Q: A tryptophan sits on one helix of the target site, with glutamates nearby. What is the protein, and what is the binder?

A: The target is a TPR-like protein from Coccomyxa, possibly a single domain of it, and the partner is a 74-residue helical minibinder. None of these binders has been made or assayed, so structures and outcomes alike are predictions.

Q: I have the target as MSSSIHFGLRKRQKIEVPPQAFSDPDEDSDLPESEQDVEAQVKQLQEEGSRYAEDGQYSAAIRTWDRAIAMRPSNAVLHELKAQVLLDAGQPWAAVQSALKATSLDETWPDGFLTLSRAQFNFGEPEEALISINEALRLQPDHPDALREITDIKAQVQRRIGQPVPLRAPTEEPGGALV

The starting binder, our first parent sequence, is SDDEELYELFEKVVRLYEQIRKDPGLSEEEKREKRKALRRFIERRLSDEEKELFARYRRAYMNGNGDDIFALLR

The two are predicted to dock like this:
Amino acid sequence: MSSSIHFGLRKRQKIEVPPQAFSDPDEDSDLPESEQDVEAQVKQLQEEGSRYAEDGQYSAAIRTWDRAIAMRPSNAVLHELKAQVLLDAGQPWAAVQSALKATSLDETWPDGFLTLSRAQFNFGEPEEALISINEALRLQPDHPDALREITDIKAQVQRRIGQPVPLRAPTEEPGGALV
Amino acid sequence: SDDEELYELFEKVVRLYEQIRKDPGLSEEEKREKRKALRRFIERRLSDEEKELFARYRRAYMNGNGDDIFALLR
Repeated sequence: MSSSIHFGLRKRQKIEVPPQAFSDPDEDSDLPESEQDVEAQVKQLQEEGSRYAEDGQYSAAIRTWDRAIAMRPSNAVLHELKAQVLLDAGQPWAAVQSALKATSLDETWPDGFLTLSRAQFNFGEPEEALISINEALRLQPDHPDALREITDIKAQVQRRIGQPVPLRAPTEEPGGALV
Repeated sequence: SDDEELYELFEKVVRLYEQIRKDPGLSEEEKREKRKALRRFIERRLSDEEKELFARYRRAYMNGNGDDIFALLR
């Protein structure tokens, strides 16, 4: 059966394709070599950053992942890894931004929404954290971490918050040494 | 001082979060939109360092650790 008629009217990188050229329809084809090198380097940087994070070197992990993000800004995993370490480093606002990016890049990822929920909770928006963890549970109803954590988030949403405390230093009181 | 003005702003923002939470006339969608507006305000008005400082203030406030909020923010 003459299966398919292919002809390549193509760029010449692979242009010395054998005579049977043409059609090469191409739902996909070769990635450029520079793209394959970028993907490999991004994967190496991802793993290197994870090693820094496991060692507690959070700034180094973040810098390493930022290099990978500069090469592939649409890689949701990198943004989620960064969000996790930003939380461990005590930077919940930045963690929320990174986790929001991760879930925008992959809207079907339960762990992405779980990380977003953790970041929002640590930022002090338990109502938003509740929305995010419910999304994680909608995507994976038996997610064990989400099932465990939603209880604490619901409790915080209902909690009475104390009065604000003045932010000024206490008034000094004189000692009163006298003659 | 600039620090006093910053901390007064933090207190005002925390009070606005509480007003939203407690307002029985707002639907959950309306509350969410108002919280989004507060985040935009924070983003426009605070530096990156001040945003993280606000997060520490917000957490201390929510946990009822008011006596030490000043120390946590220093």

In p.Glu43Arg + p.Glu52Met + p.Tyr57Glu, binder Glu43 and Glu52 lie against target Trp93, Glu52 also hydrogen-bonds to the Trp93 and Ala94 backbone, and Tyr57 touches target Leu167. Is predicted binding tighter or looser?

A: Far looser, with no reliable pose. Methionine cannot replace those hydrogen bonds, which may contribute.

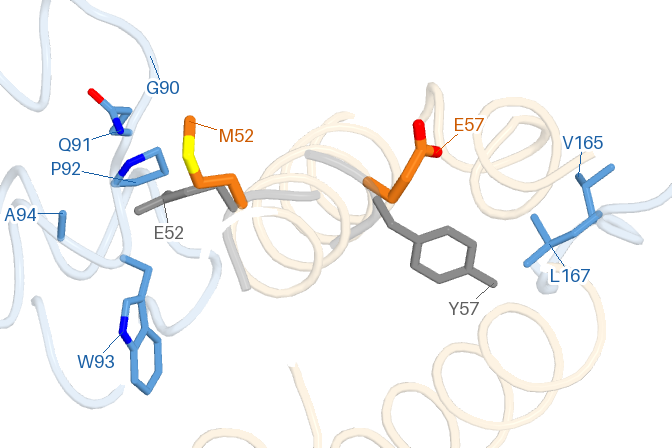
Edits p.Glu52Met + p.Tyr57Glu overlaid on the parent pose near target Trp93 and Leu167, with old side chains gray, new ones orange and target residues blue. Only one of the repeated predictions is pictured each time, with dashes for its possible hydrogen bonds; the discussion ignores those that don't recur across predictions.

Q: Binder Tyr7 grazes target Leu167, while Arg32 salt-bridges target Glu128 and touches Ile131. Would p.Tyr7Leu + p.Arg32Glu be preferred?

A: No, the parent sequence is predicted to bind far better. The design finds no settled pose, plausibly because Glu32 would repel Glu128.

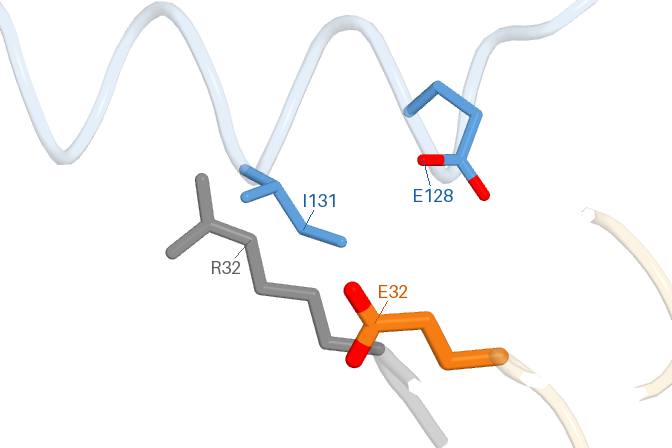
Edit p.Arg32Glu beside target Glu128 and Ile131.

Q: Binder Glu18 rests on target Ile161, and Arg21 brushes that residue and Glu127. Does p.Glu18Asn + p.Arg21Gln compromise binding?

A: Yes, in the prediction. Gln21 hydrogen-bonds to target Glu127, but Asn18 only skims Arg160. The binder shifts, and its Tyr17 and Arg39 lose contacts with target Glu125, perhaps outweighing the gain.

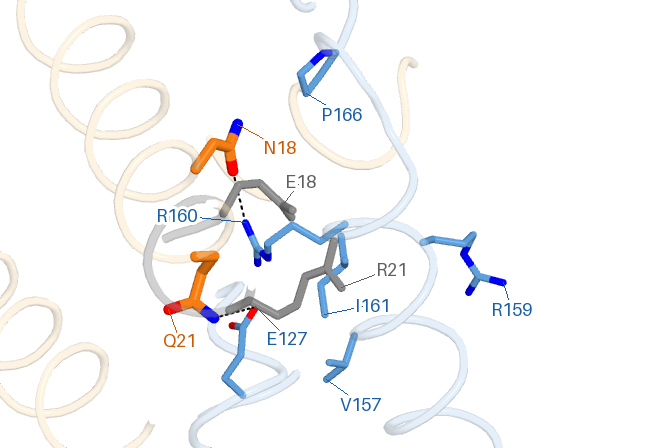
Edits p.Glu18Asn + p.Arg21Gln near target Glu127, Arg160 and Ile161.

Q: Binder Arg21 makes only glancing contacts, Lys22 has no steady partner, and Met62 lies against target Gly124, Pro126, Gln156 and Ile161. Is p.Arg21Asn + p.Lys22Leu + p.Met62Val a gain-of-binding design?

A: Yes, it gains predicted binding and becomes the parent sequence. Asn21 hydrogen-bonds to target Glu127, Leu22 stays free, and Val62 keeps methionine's partners. Compact valine may fit more neatly, though no edit is isolated.

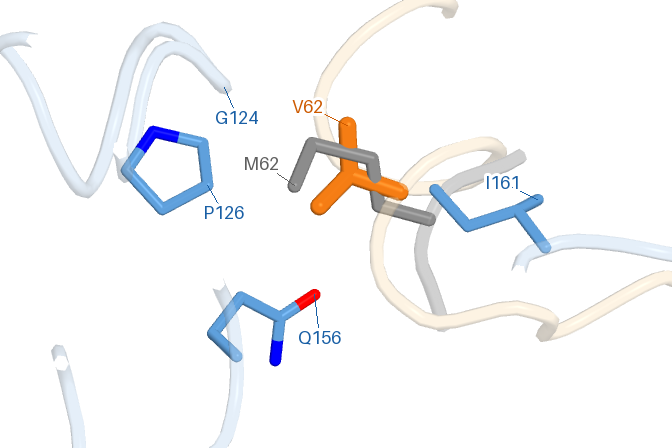
Edit p.Met62Val among target Gly124, Pro126, Gln156 and Ile161.

Q: Binder Arg35 pairs with target Glu128, Glu43 touches Trp93, and Arg59 meets Phe121 and Asn122. Is p.Arg35Leu + p.Glu43Lys + p.Arg59Lys likely to be harmful?

A: Yes, likely very harmful, with no dependable pose. Leucine cannot form the salt bridge, one possible cause.

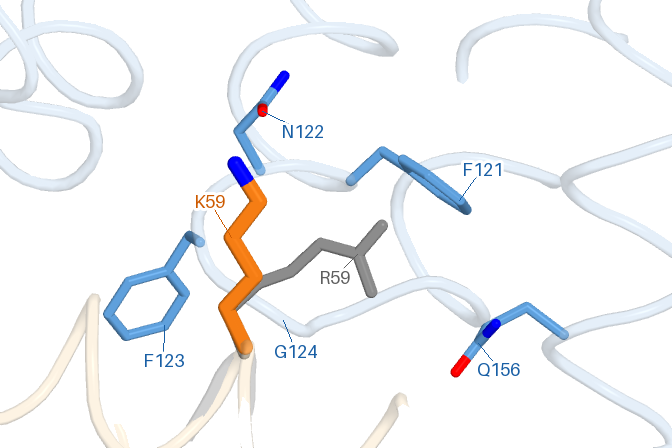
Edit p.Arg59Lys overlaid on the parent pose near target Phe121 and Asn122.

Q: Binder Glu18 now just grazes target Ile161, and Leu22 has no regular contact. Does p.Glu18Phe + p.Leu22Val bind more tightly or more loosely?

A: Much more loosely, as modelled. In a shifted pose, Phe18 meets the target loop from Gln163 to Val165, and Val22 brushes Ile161. These contacts do not explain the loss.

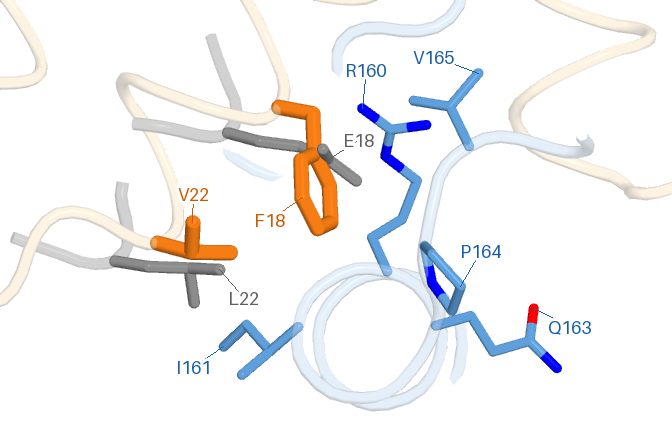
Edits p.Glu18Phe + p.Leu22Val near target Ile161, Gln163, Pro164 and Val165.

Q: Binder Glu52 holds the backbone of target Trp93 and Ala94, while Phe70 currently lacks a steady partner. Would p.Glu52Tyr + p.Phe70Val be preferred?

A: No, predictions strongly favor the parent sequence, and the pose is uncertain. A carboxylate suits the exposed backbone NH groups at the start of a helix, a role tyrosine probably cannot fill.

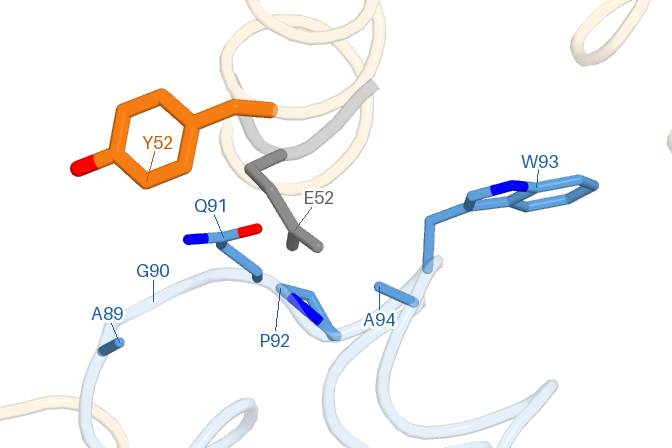
Edit p.Glu52Tyr beside target Gln91, Trp93 and Ala94.

Q: Binder Asn21 hydrogen-bonds to target Glu127, and Lys51 lies on Trp93. Does p.Asn21Arg + p.Lys51Arg compromise binding?

A: No, it is a predicted improvement and the new parent sequence. With the pose shifted, the restored Arg21 hydrogen-bonds to the backbone of target Arg160 despite their like charges. Arg51 stays on Trp93, whose ring may suit its flat, charged tip. Either edit could be responsible.

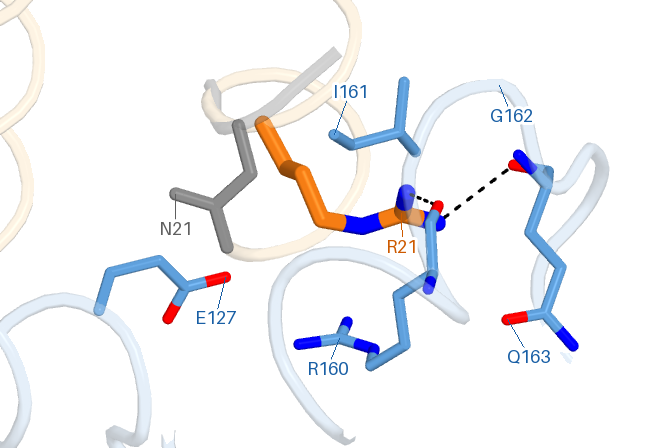
Edit p.Asn21Arg near target Glu127 and Arg160, with the earlier binder overlaid on the new pose.

Q: Binder Arg15 has no steady contact, Arg32 pairs with target Glu128, and Glu43 touches Trp93. Is p.Arg15Lys + p.Arg32Glu + p.Glu43Ala a gain-of-binding design?

A: No, it loses much predicted binding and has no trustworthy pose. Charge reversal opposite Glu128 is again a suspect.

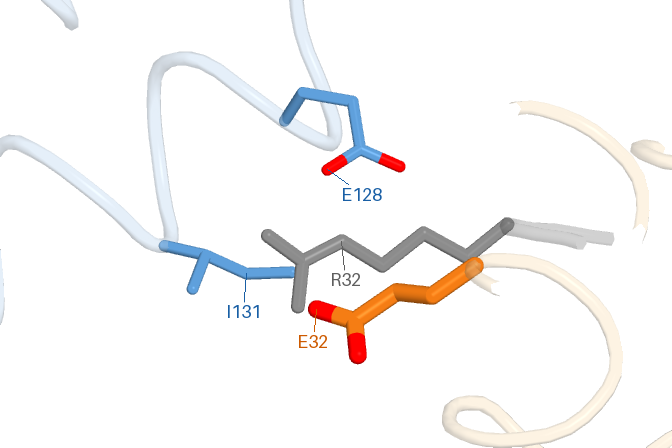
Edit p.Arg32Glu near target Glu128 and Ile131.

Q: Binder Arg32 meets target Glu128 and Ile131, and Tyr61 rests on Leu167. Is p.Arg32Lys + p.Tyr61Val likely to be harmful?

A: Yes, likely severely, with no clear placement. Lysine keeps the charge, so arginine's reach and shape may matter, or the missing ring at 61 may.

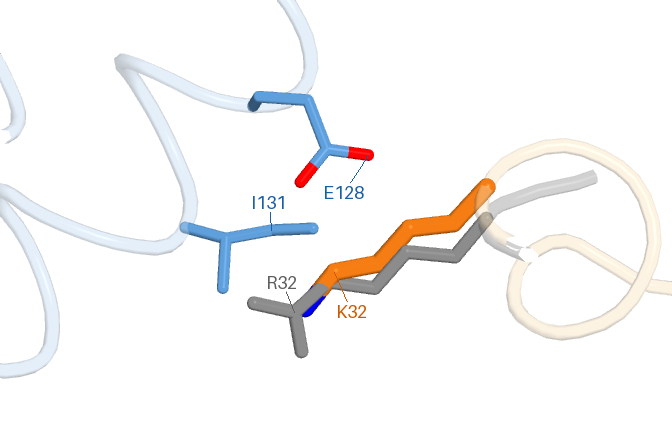
Edit p.Arg32Lys overlaid on the parent pose beside target Glu128 and Ile131.

Q: Binder Arg39 salt-bridges target Glu125 and touches Trp93, Ala55 sits against Pro92 and Phe123, and Val62 against Pro126 and its neighbors. Is p.Arg39Ile + p.Ala55Phe + p.Val62Glu tighter or looser?

A: Far looser in the prediction, with no stable pose. A lost salt bridge, crowding at 55 and a partly buried charge at 62 are all plausible causes.

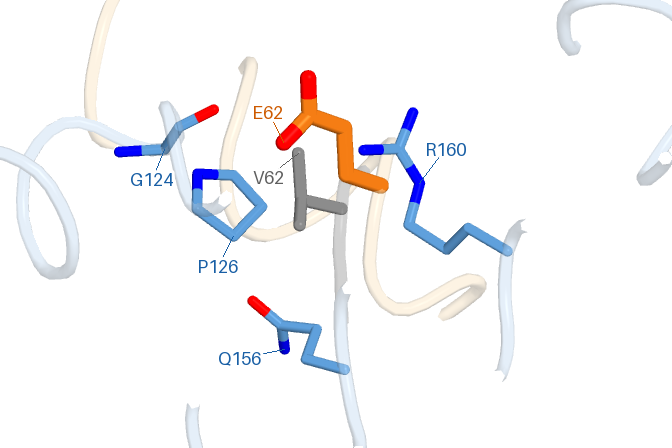
Edit p.Val62Glu overlaid on the parent pose near target Pro126, Gln156 and Arg160.

Q: Binder Arg35 pairs with target Glu128, Arg58 hydrogen-bonds to the Gly124 backbone near Arg160, and Val62 touches Pro126. Would p.Arg35Tyr + p.Arg58Glu + p.Val62Thr be preferred?

A: No, the parent sequence is expected to bind far better, and no convincing pose emerges. Removing two positive charges and adding a negative one probably suits this acidic patch poorly.

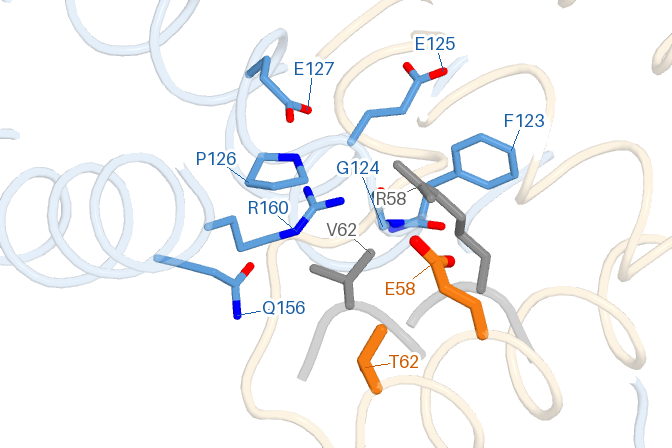
Edits p.Arg58Glu + p.Val62Thr overlaid on the parent pose near target Gly124, Glu125 and Pro126.

Q: Binder Arg32 bridges to target Glu128, and Arg59 touches Asn122 and hydrogen-bonds to the Phe121 backbone. Does p.Arg32Tyr + p.Arg59Val compromise binding?

A: Yes, heavily, by prediction. As the binder shifts, Tyr32 touches Glu128 without a salt bridge, and Val59 meets target Phe123 instead. The lost charge pair and valine's short reach may both count.

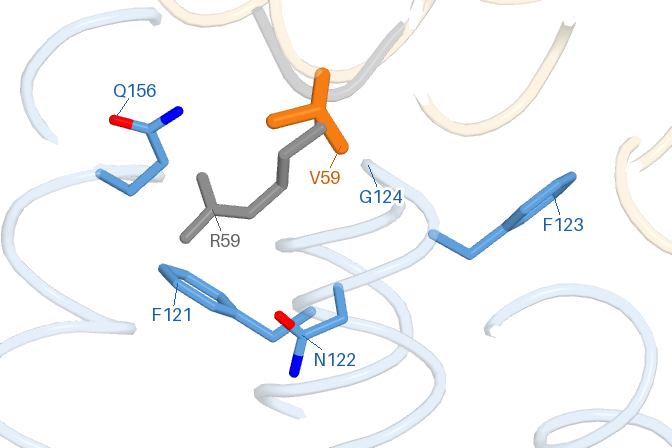
Edit p.Arg59Val near target Phe121, Asn122 and Phe123.

Q: Binder Asp3 and Arg74 have no steady partners, while Tyr61 touches target Leu167. Is p.Asp3Arg + p.Tyr61Asn + p.Arg74Gln a gain-of-binding design?

A: No, it loses predicted binding. None of the new residues holds the target, and binder Val62 slips off target Gln156. Losing the ring's contact is the likeliest reason.

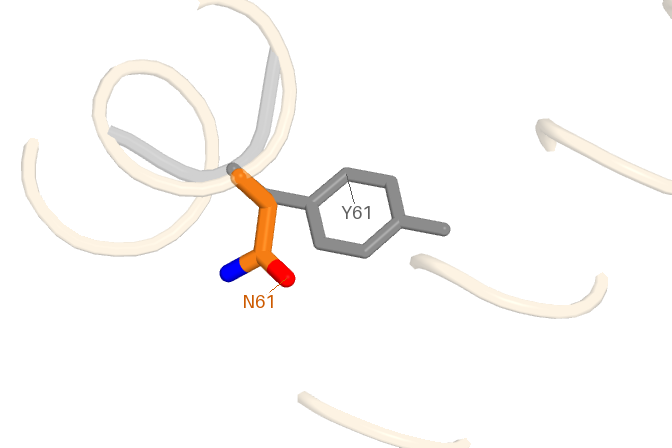
Edit p.Tyr61Asn, with the earlier binder overlaid on the new pose and no target residue close enough to draw.

Q: Binder Arg58 and Arg59 hydrogen-bond to the backbone of target Gly124 and Phe121 respectively, with Arg58 close to target Arg160. Is p.Arg58Leu + p.Arg59Phe likely to be harmful?

A: No, likely beneficial, and it is carried forward. In an adjusted pose, Leu58 covers target Phe123 and Gly124, and Phe59 covers Phe121, Asn122 and Gly124. Nonpolar packing and relief of repulsion from Arg160 may outweigh the lost hydrogen bonds.

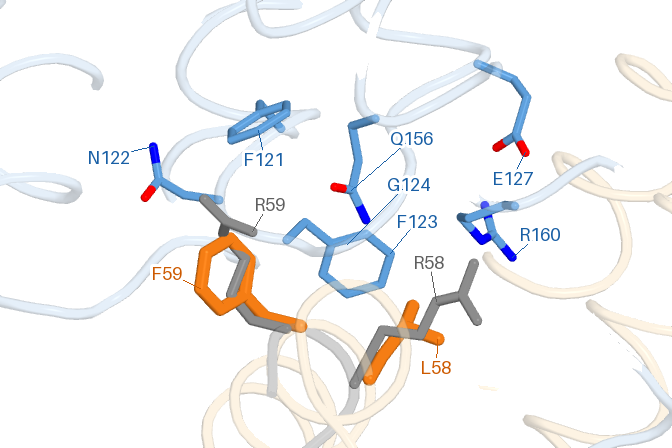
Edits p.Arg58Leu + p.Arg59Phe near target Phe121, Phe123, Gly124 and Arg160.

Q: Which design is best overall?

A: That one, predicted to bind far better than the start, with a confidently modelled interface. It carries p.Lys22Leu + p.Lys51Arg + p.Arg58Leu + p.Arg59Phe + p.Met62Val and reads SDDEELYELFEKVVRLYEQIRLDPGLSEEEKREKRKALRRFIERRLSDEERELFARYLFAYVNGNGDDIFALLR

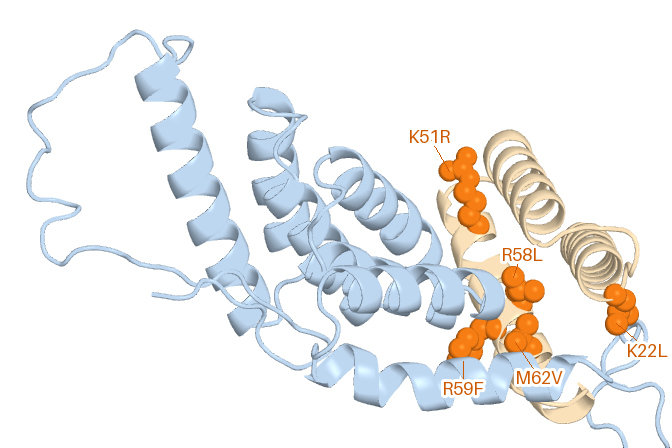
The final complex, with the target pale blue, the binder pale orange and side chains that differ from the start as orange spheres.

Q: What does this target want from a binder?

A: The predictions favor arginines at binder positions 32, 35 and 39, facing target Glu128 and Glu125, with binder Tyr17 also bonding to Glu125. Around target Trp93, they favor binder Glu52 for the backbone, with Ile42, Glu43 and Arg51 against the side chain. Over target Phe121 to Pro126, they favor a nonpolar binder face of Phe54, small Ala55, Leu58, Phe59 and Val62. Binder Glu18 and Arg21 engage target Arg160, and a ring at 61 reaches the following loop.

They disfavor replacing the arginines of helix 2, Glu52 or Tyr61, and putting acids at 58 or 62. Since edits always come in groups, each single preference remains an inference.